Designing a minibinder for a Rhodobacterales thioesterase

The target is a thioesterase from Rhodobacterales, or possibly one domain of that protein. The binding site combines the exposed edge of a beta sheet, a neighbouring helix and several loops that carry acidic side chains.

Target sequence: MDIAYHTPLSAQQQASLGISPATPLAVADRVHHDDLDTLNHVNNTRYFVWFERLRIRHMRMYGIGKLNDPASPRIVIRSGEVRFIEEIRAGTDYVVTTACSALRTTSMTLDQAIWAEGRQRATFRCVMVLLTQDGSERLPIPQDIRAKLIADGAVES

The binder has 65 residues, including a strand that runs along the sheet edge and two helices.

Starting binder: RKFKEFRMRFSMDPKDNMNKETHKKVADELKAAVEAYMKKHGPSDDFKDFDKLAEAFAAFLASSQ

Folding the sequences together gives this model.
């Protein structure tokens, strides 16, 4: 089965690549020359670029993000955990996954991972908080967005 | 080939996340975590340019706005 780069992978495609459980958003890409350090391994700074790109895409799937709607929240990272687990060598295809795993009134927990050769190479877990546009107050997650996140596997706590 | 248990946790007041000084402070925490990791496990080419790693992390934190 050929895996397309840059487009979301189905649950079946994720499973075929050793990614389990399936996530609502998984996107394959390839290592480029400018991703490498002097030892032909992926430079760790690139992991943040890949995580950021997919986190933004994930938020837009649910209608979270930049809108001309004055009710649109600002969403920020409150806390998180970065893990570097295993290097990625030149010529390796990778997949970045993103899922919302937990919800509270004004916050959500996102689990991101970078996978290659069926193994996690780095992870980023974060708690994001919704705020007013000026950042002065927390906002509840809109109910329609909350429902979509729960439908995709998020657990209320 | 595997990293020897590199893990870094961080936290900030969400209202301060709109502040570049807060992003720099948290990024400096990552830099310190990398320095401690290399002191414990020896030098690593994966982490040798940790100023650039901290800059990338600060930009990463800012992108959540």
């Amino acid at each position: 089965m050929d895996i397309a780069y840059h487009t979301p992978l189905s649950a079946q495609q994720q499973a075929s690549l050793g990614i389990s459980p399936a996530t609502p958003l998984a996107v394959a890409d390839r290592v480029h020359h400018d991703d490498l350090d002097t030892l032909n391994h992926v430079n760790n700074t690139r992991y943040f670029v890949w995580f950021e790109r997919l986190r933004i895409r994930h938020m837009r799937m649910y209608g979270i993000g930049k809108l001309n709607d004055p009710a649109s929240p600002r969403i920020v990272i409150r806390s998180g955990e970065v893990r570097f687990i295993e290097e990625i060598r030149a010529g390796t295809d990778y997949v970045v996954t993103t899922a919302c795993s937990a919800l509270r009134t004004t916050s959500m927990t996102l689990d991101q991972a970078i996978w290659a050769e069926g193994r996690q190479r780095a992870t980023f877990r974060c708690v994001m908080v919704l705020l007013t546009q000026d950042g002065s107050e927390r906002l509840p997650i809109p109910q329609d967005i909350r429902a979509k996140l729960i439908a995709d596997g998020a657990v209320e706590s | 080939r595997k990293f020897k248990e590199f893990r870094m946790r961080f936290s900030m007041d969400p209202k301060d996340n709109m502040n570049k000084e807060t992003h720099k402070k948290v990024a400096d925490e990552l830099k310190a975590a990398v320095e401690a990791y290399m002191k414990k496990h020896g030098p690593s080419d994966d982490f040798k340019d940790f100023d650039k790693l901290a800059e990338a992390f600060a930009a990463f934190l800012a992108s959540s706005q």

All structures and effects on binding here are computed, not measured, and reflect how a prediction model rates the interface. Each mutant is made from the best design so far, the incumbent, and compared with it. Swaps always refer to binder positions.

1. R7Q replaces a strand arginine that forms a salt bridge with the target's Glu81 but also lies against its positively charged Arg83. The prediction: essentially no change in binding. Gln7 still touches both residues. Removing the charge gives up an attraction and a repulsion together, and the two may cancel. The starting design remains the incumbent.

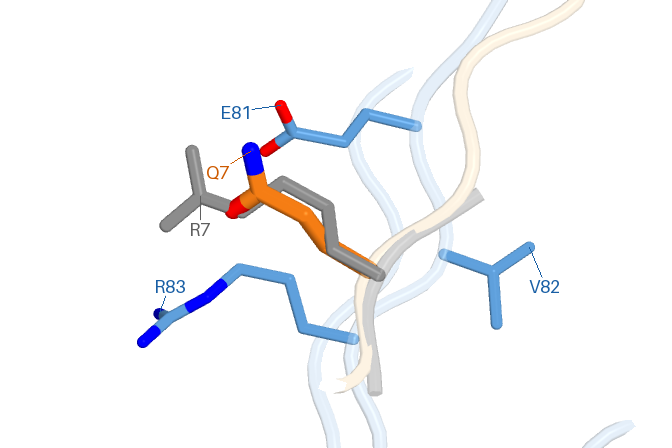
R7Q beside target Glu81, Val82 and Arg83, with the old side chain in gray, the new one in orange and the target's residues in blue. Here and below, any dashes link polar atoms that lie close in one sampled model; only those that persist from model to model count as bonds in the text.

2. D45P puts proline in place of a loop aspartate that rests on the target's Leu39. Per the model, binding moves neither up nor down. Pro45 keeps that contact, while the binder's Lys48 loses a hydrogen bond to target Thr38. Neither that bond nor the aspartate's charge appears essential, and the swap is set aside.

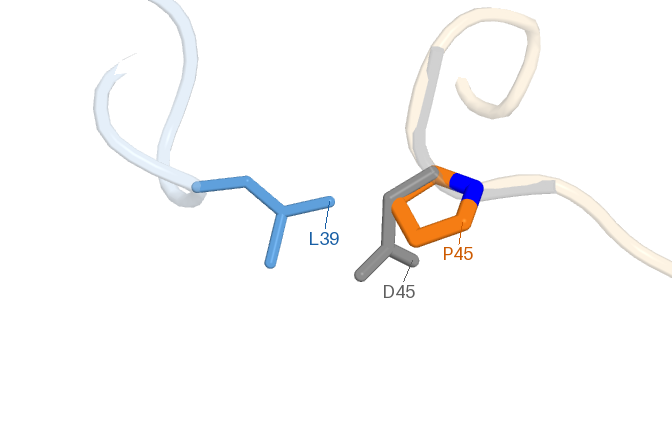
D45P next to the target's Leu39.

3. F57L changes a phenylalanine in the binder's second helix that sits against target Phe48 and Val82. Once the swap is made, the predicted interaction is undermined. Leu57 reaches Phe48 but no longer Val82, which suggests that the smaller side chain underfills this hydrophobic patch. Phe57 stays.

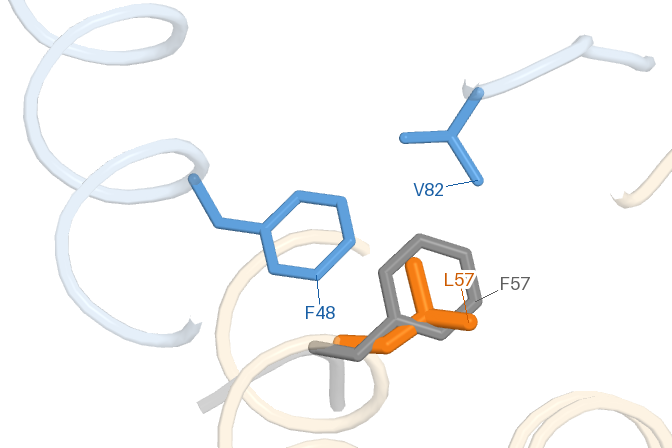
F57L with target Phe48 and Val82.

4. F10H alters a strand residue that nestles among target Ile77, Ser79, Gly80 and Phe124 and shares a backbone hydrogen bond with Gly80. Compared with the incumbent, this mutant shows a large loss of predicted affinity. His10 keeps the backbone bond but loses the packing. The binder's Leu30 also leaves target Phe48, and new contacts from binder Met8 and Ala56 do not compensate. Histidine is probably too small and polar for this greasy recess, so Phe10 is retained.

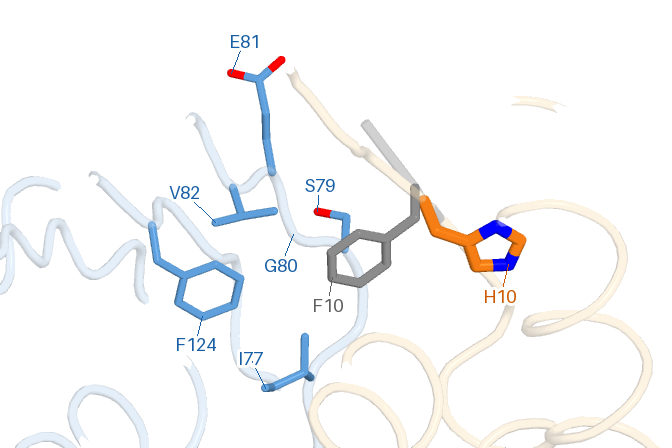
F10H among target Ile77, Ser79, Gly80 and Phe124.

5. F57W tries a larger ring where the binder's phenylalanine meets target Phe48 and Val82. The computed verdict: a worse binder. Trp57 holds both contacts and adds target Phe124, so the contacts alone do not explain the drop. With leucine and tryptophan both rejected, the likely lesson is that this space suits the particular size and shape of phenylalanine.

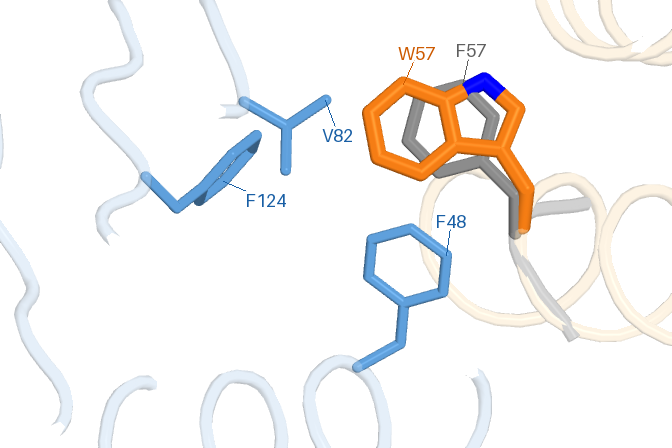
F57W with target Phe48, Val82 and Phe124.

6. L30Y and F60Y place a tyrosine in each binder helix. Leu30 touches target Phe48, while Phe60 lies across target Phe48, Phe51, Glu52, Arg55 and Phe124. Modelled binding moves downward, and neither swap is kept. Tyr30 leaves Phe48 and only grazes target Phe84; Tyr60 gains a hydrogen bond to Arg55 but loses Phe51. The binder's Leu53 and Phe57 also shed some packing. The added bulk may unsettle the hydrophobic cluster, though neither tyrosine can be singled out.

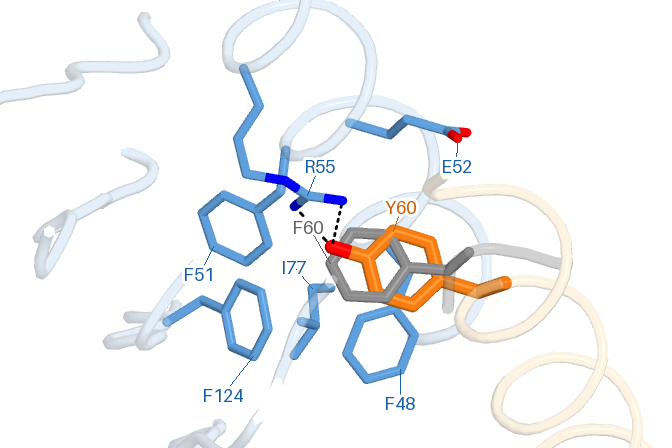
F60Y facing target Phe48, Phe51, Glu52, Arg55 and Phe124.

7. D46M replaces a loop aspartate that sits close to the target's acidic Asp37 and Glu87. With this swap, the predicted interaction is strengthened. Met46 settles against target Asn44, Phe84, Glu86 and Glu87, and its backbone hydrogen-bonds to Asn44. Elsewhere, binder Glu5 gains a salt bridge to target Arg83, while binder Arg1 and Lys2 let go of the target. Trading charge repulsion for a flexible, nonpolar surface is the likely benefit. This mutant becomes the incumbent.

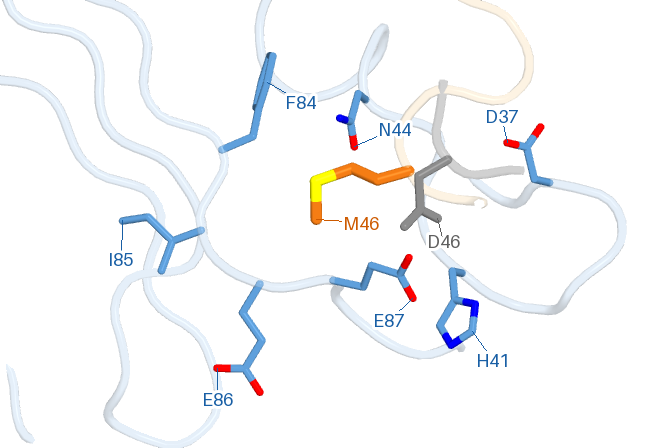
D46M among target Asp37, Asn44, Phe84, Glu86 and Glu87.

8. M8F and N17V come together. In the binder's strand, Met8 makes a backbone hydrogen bond with target Val82; in the following loop, Asn17 touches target Val76 and hydrogen-bonds to the backbone of Ile77. Relative to the incumbent, the mutant shows a gain in predicted affinity. Phe8 keeps its backbone bond and now also presses against Val82. Val17 gives up the hydrogen bond but contacts target Val76 and Arg78. Better nonpolar packing along the sheet edge is a plausible cause, although the credit cannot be divided. Both swaps carry forward with D46M.

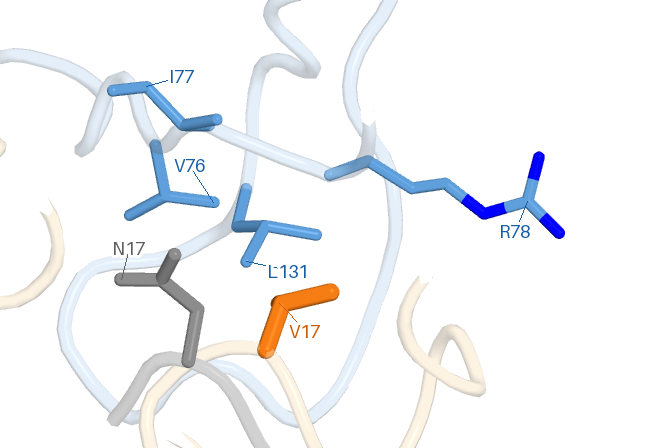
N17V near target Val76, Ile77, Arg78 and Leu131.

9. V17A trims the valine that touches target Val76 and Arg78, and Q65S shortens the binder's last residue, whose backbone pairs with that of target Ile75. After both swaps, the modelled interaction is much as it was. Ala17 retains only Val76, while Ser65 keeps the backbone bond and adds a hydrogen bond to target Arg74. A loss and a gain may offset each other, or both may be minor. The incumbent stands.

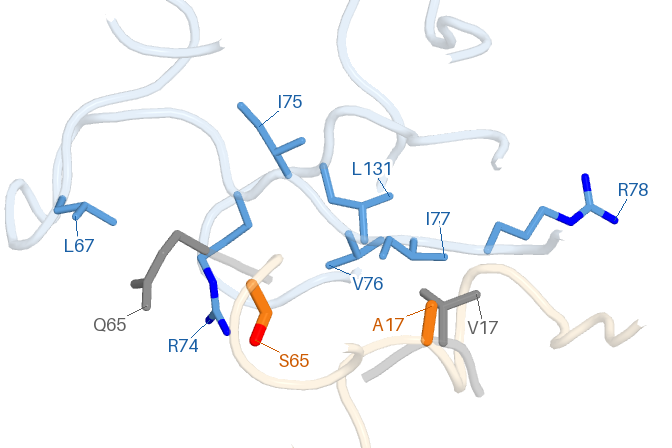
Q65S and V17A with target Arg74, Ile75, Val76 and Arg78.

10. S11T changes a strand serine that only brushes target Arg78 and Ser79, and Q65F puts a ring on the terminal residue bonded to target Ile75. Against the incumbent, predicted affinity shows no real change. Thr11 makes firmer contact with Ser79, and Phe65 reaches target Ile56, Met59 and Gly65 with its backbone bond intact. The extra contacts bring no evident benefit, perhaps because a chain end is mobile, and neither swap is adopted.

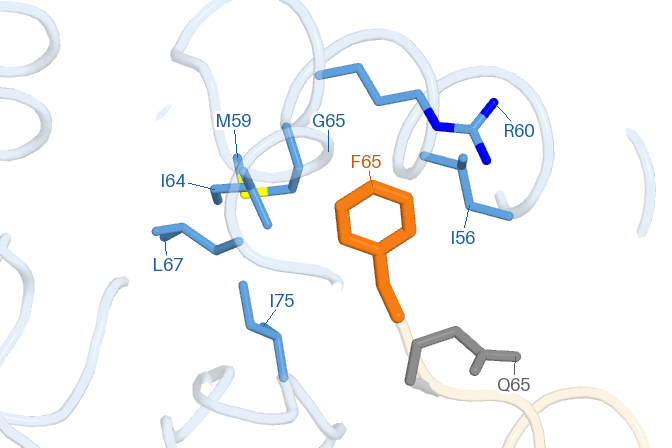
Q65F near target Ile56, Met59, Gly65 and Ile75.

11. R9K exchanges one positive side chain for another where the binder's strand forms a salt bridge with target Glu81. The prediction: about the same binding. Lys9 still lies against Glu81 but no longer makes the bridge, suggesting that this exact pairing adds little so long as a positive charge is nearby. Arg9 remains.

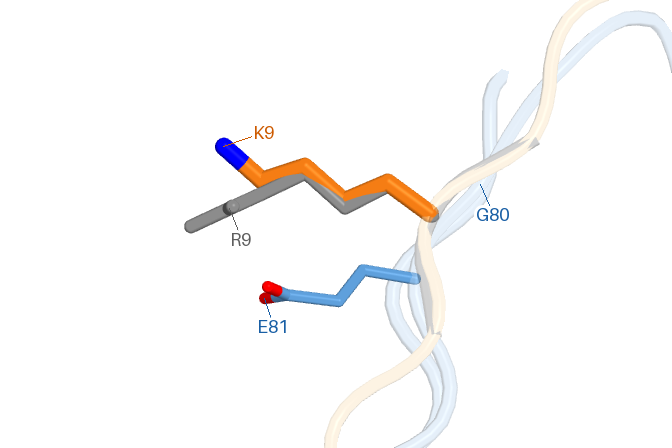
R9K beside target Gly80 and Glu81.

12. F60D puts a small acid in place of a helix phenylalanine that now contacts target Phe48, Phe51, Glu52, Arg55, Ile77 and Phe124. Per the model, binding moves upward. Asp60 gives up the ring's packing and forms a salt bridge with Arg55, despite sitting near the like-charged Glu52. The binder's Phe47 also picks up target Asn44. The charge pair may be worth more here than a ring, or than the neutral hydrogen bond tyrosine offered, though the contacts only partly explain the result. F60D joins the incumbent.

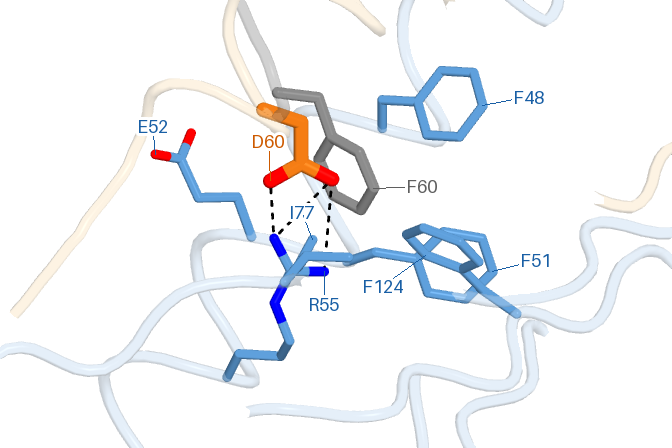
F60D facing target Phe48, Phe51, Glu52, Arg55, Ile77 and Phe124.

13. S64Q lengthens a serine in the binder's tail that hydrogen-bonds to target Arg74. Once it is made, the predicted interaction is preserved at about the incumbent's level. Gln64 keeps the bond and also leans on Arg74. Either polar side chain seems able to do this job, and Ser64 stays.

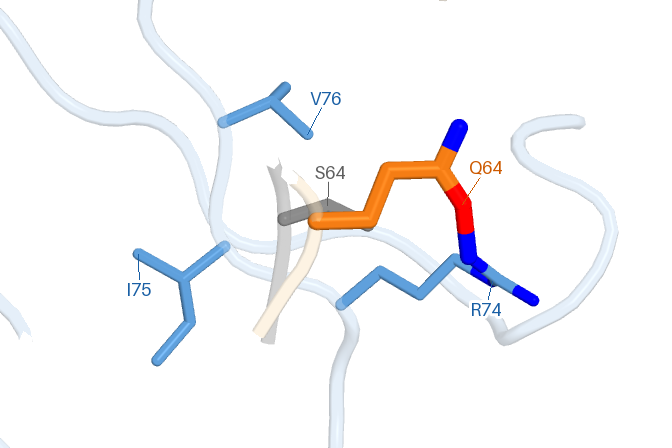
S64Q with target Arg74, Ile75 and Val76.

14. K48N removes a loop lysine that, in the incumbent, forms a salt bridge with target Asp37. The mutant shows no appreciable change in computed affinity. Asn48 makes only glancing contact with target Asn43, and the binder's Asp49 loses its hydrogen bond to that residue. Such polar links may contribute little because water competes for them. The swap is not carried forward.

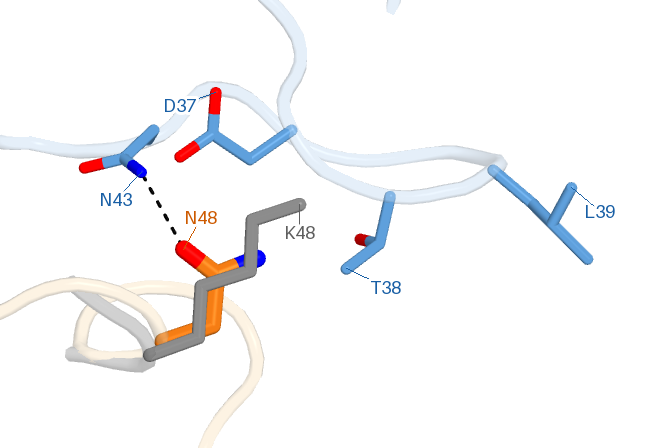
K48N near target Asp37, Thr38, Leu39 and Asn43.

15. D45P returns on the updated incumbent, where the binder's Asp45 still rests on target Leu39. The modelled result: binding is again about level. This time Pro45 leaves Leu39 and just skims target Glu87, which suggests that the Leu39 contact is itself dispensable. The incumbent is unchanged.

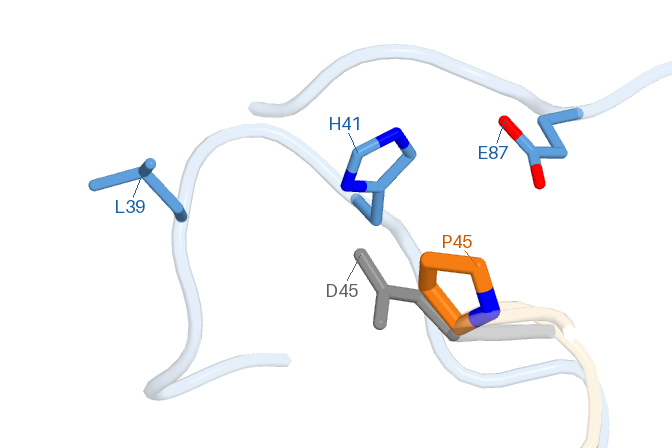
D45P with target Leu39, His41 and Glu87.

16. R9H and Q65R alter the strand and the tail. Binder Arg9 pairs with target Glu81, while Gln65 now touches target Met59 and Leu67 alongside its backbone bond to Ile75. Predicted binding moves neither up nor down. His9 loses the salt bridge and scarcely reaches the target. Arg65 keeps the backbone bond and meets target Ile56, but approaches the target's like-charged Arg60. Both positions look tolerant, in line with their earlier mutants, and neither swap is kept.

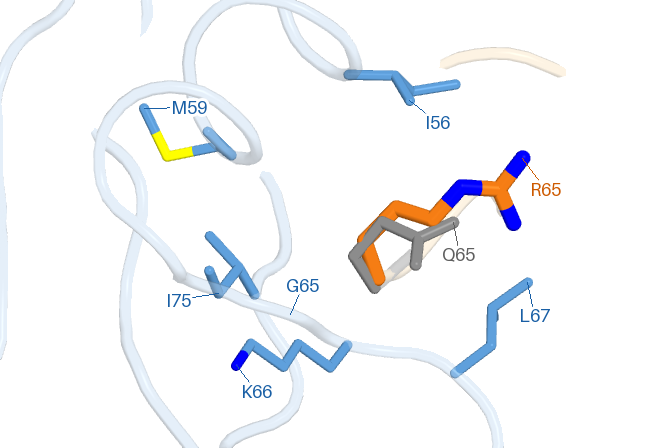
Q65R near target Ile56, Met59, Leu67 and Ile75.

17. F6H changes a strand residue that lies against target Phe84 and shares a backbone hydrogen bond with it, while D45E extends the acid touching target Leu39. With these swaps, the predicted interaction is weakened. Both new residues keep the old contacts, so those offer no direct explanation. Since position 45 tolerates proline, suspicion falls on the more polar ring beside Phe84, but this pair does not isolate it. Both swaps are dropped.

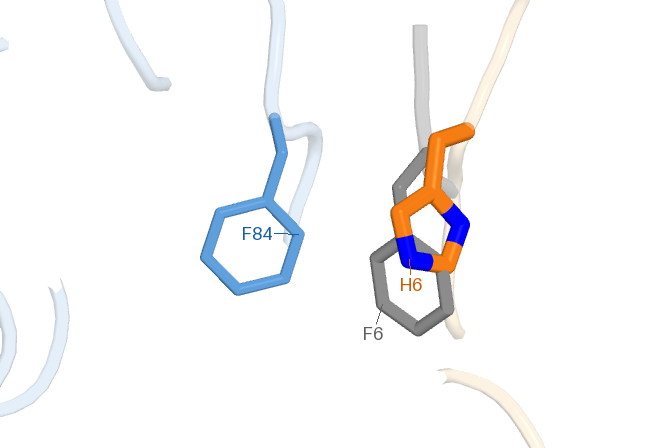
F6H against the target's Phe84.

18. Q65W places tryptophan at the binder's end, where glutamine contacts target Met59 and Leu67 and pairs with the backbone of Ile75. Compared with the incumbent, expected affinity is about the same. Trp65 spreads over target Ile56, Arg60, Leu67 and Ile75 and retains the backbone bond. As with serine, phenylalanine and arginine, the side chain here seems to matter little, and Gln65 stays.

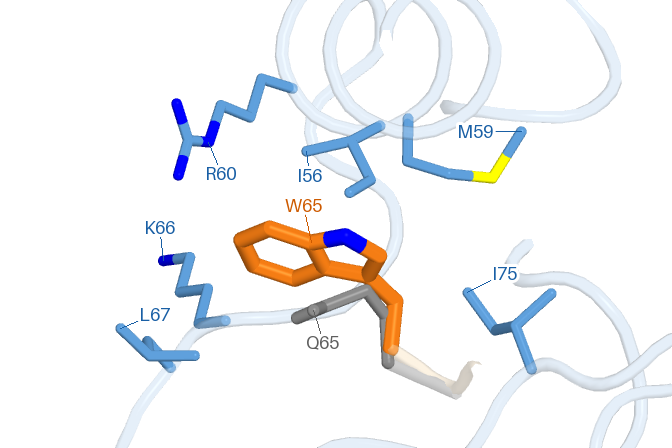
Q65W among target Ile56, Arg60, Leu67 and Ile75.

The best design overall is mutant 12, which carries M8F, N17V, D46M and F60D. It is predicted to bind far better than the starting design, and its interface is modelled with confidence.

Final binder: RKFKEFRFRFSMDPKDVMNKETHKKVADELKAAVEAYMKKHGPSDMFKDFDKLAEAFAADLASSQ

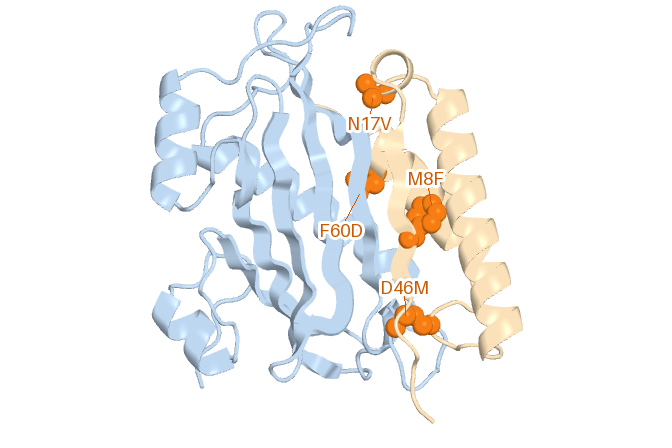
The whole final complex, with the target in pale blue, the binder in pale orange and the side chains that differ from the start as orange spheres.

So what does this thioesterase want from a binder? The predictions favor a strand that pairs with the backbone of target Arg78, Gly80, Val82 and Phe84, using binder positions 12, 10, 8 and 6. Phenylalanine at 10, reaching target Ile77 and Phe124, has the strongest support. Phenylalanines at 6 and 8 and valine at 17 also belong to the favored design, though their evidence comes from paired swaps.

Beside the strand, the favored binder covers target Phe48 with Leu30, Leu53 and Phe57. It places an uncharged, hydrophobic side chain at 46, against target Asn44 and Phe84, and an acid at 60 to meet target Arg55. Binder positions 7, 9, 11, 45, 48, 64 and 65 look more forgiving, and extra contacts at the tail bring no predicted gain.

The predictions argue against histidine at binder position 10 and possibly at 6, against shrinking Phe57 to leucine or enlarging it to tryptophan, and against tyrosines at 30 and 60 together. They also favor keeping negative charge off position 46, where the target's Asp37 and Glu87 lie close by.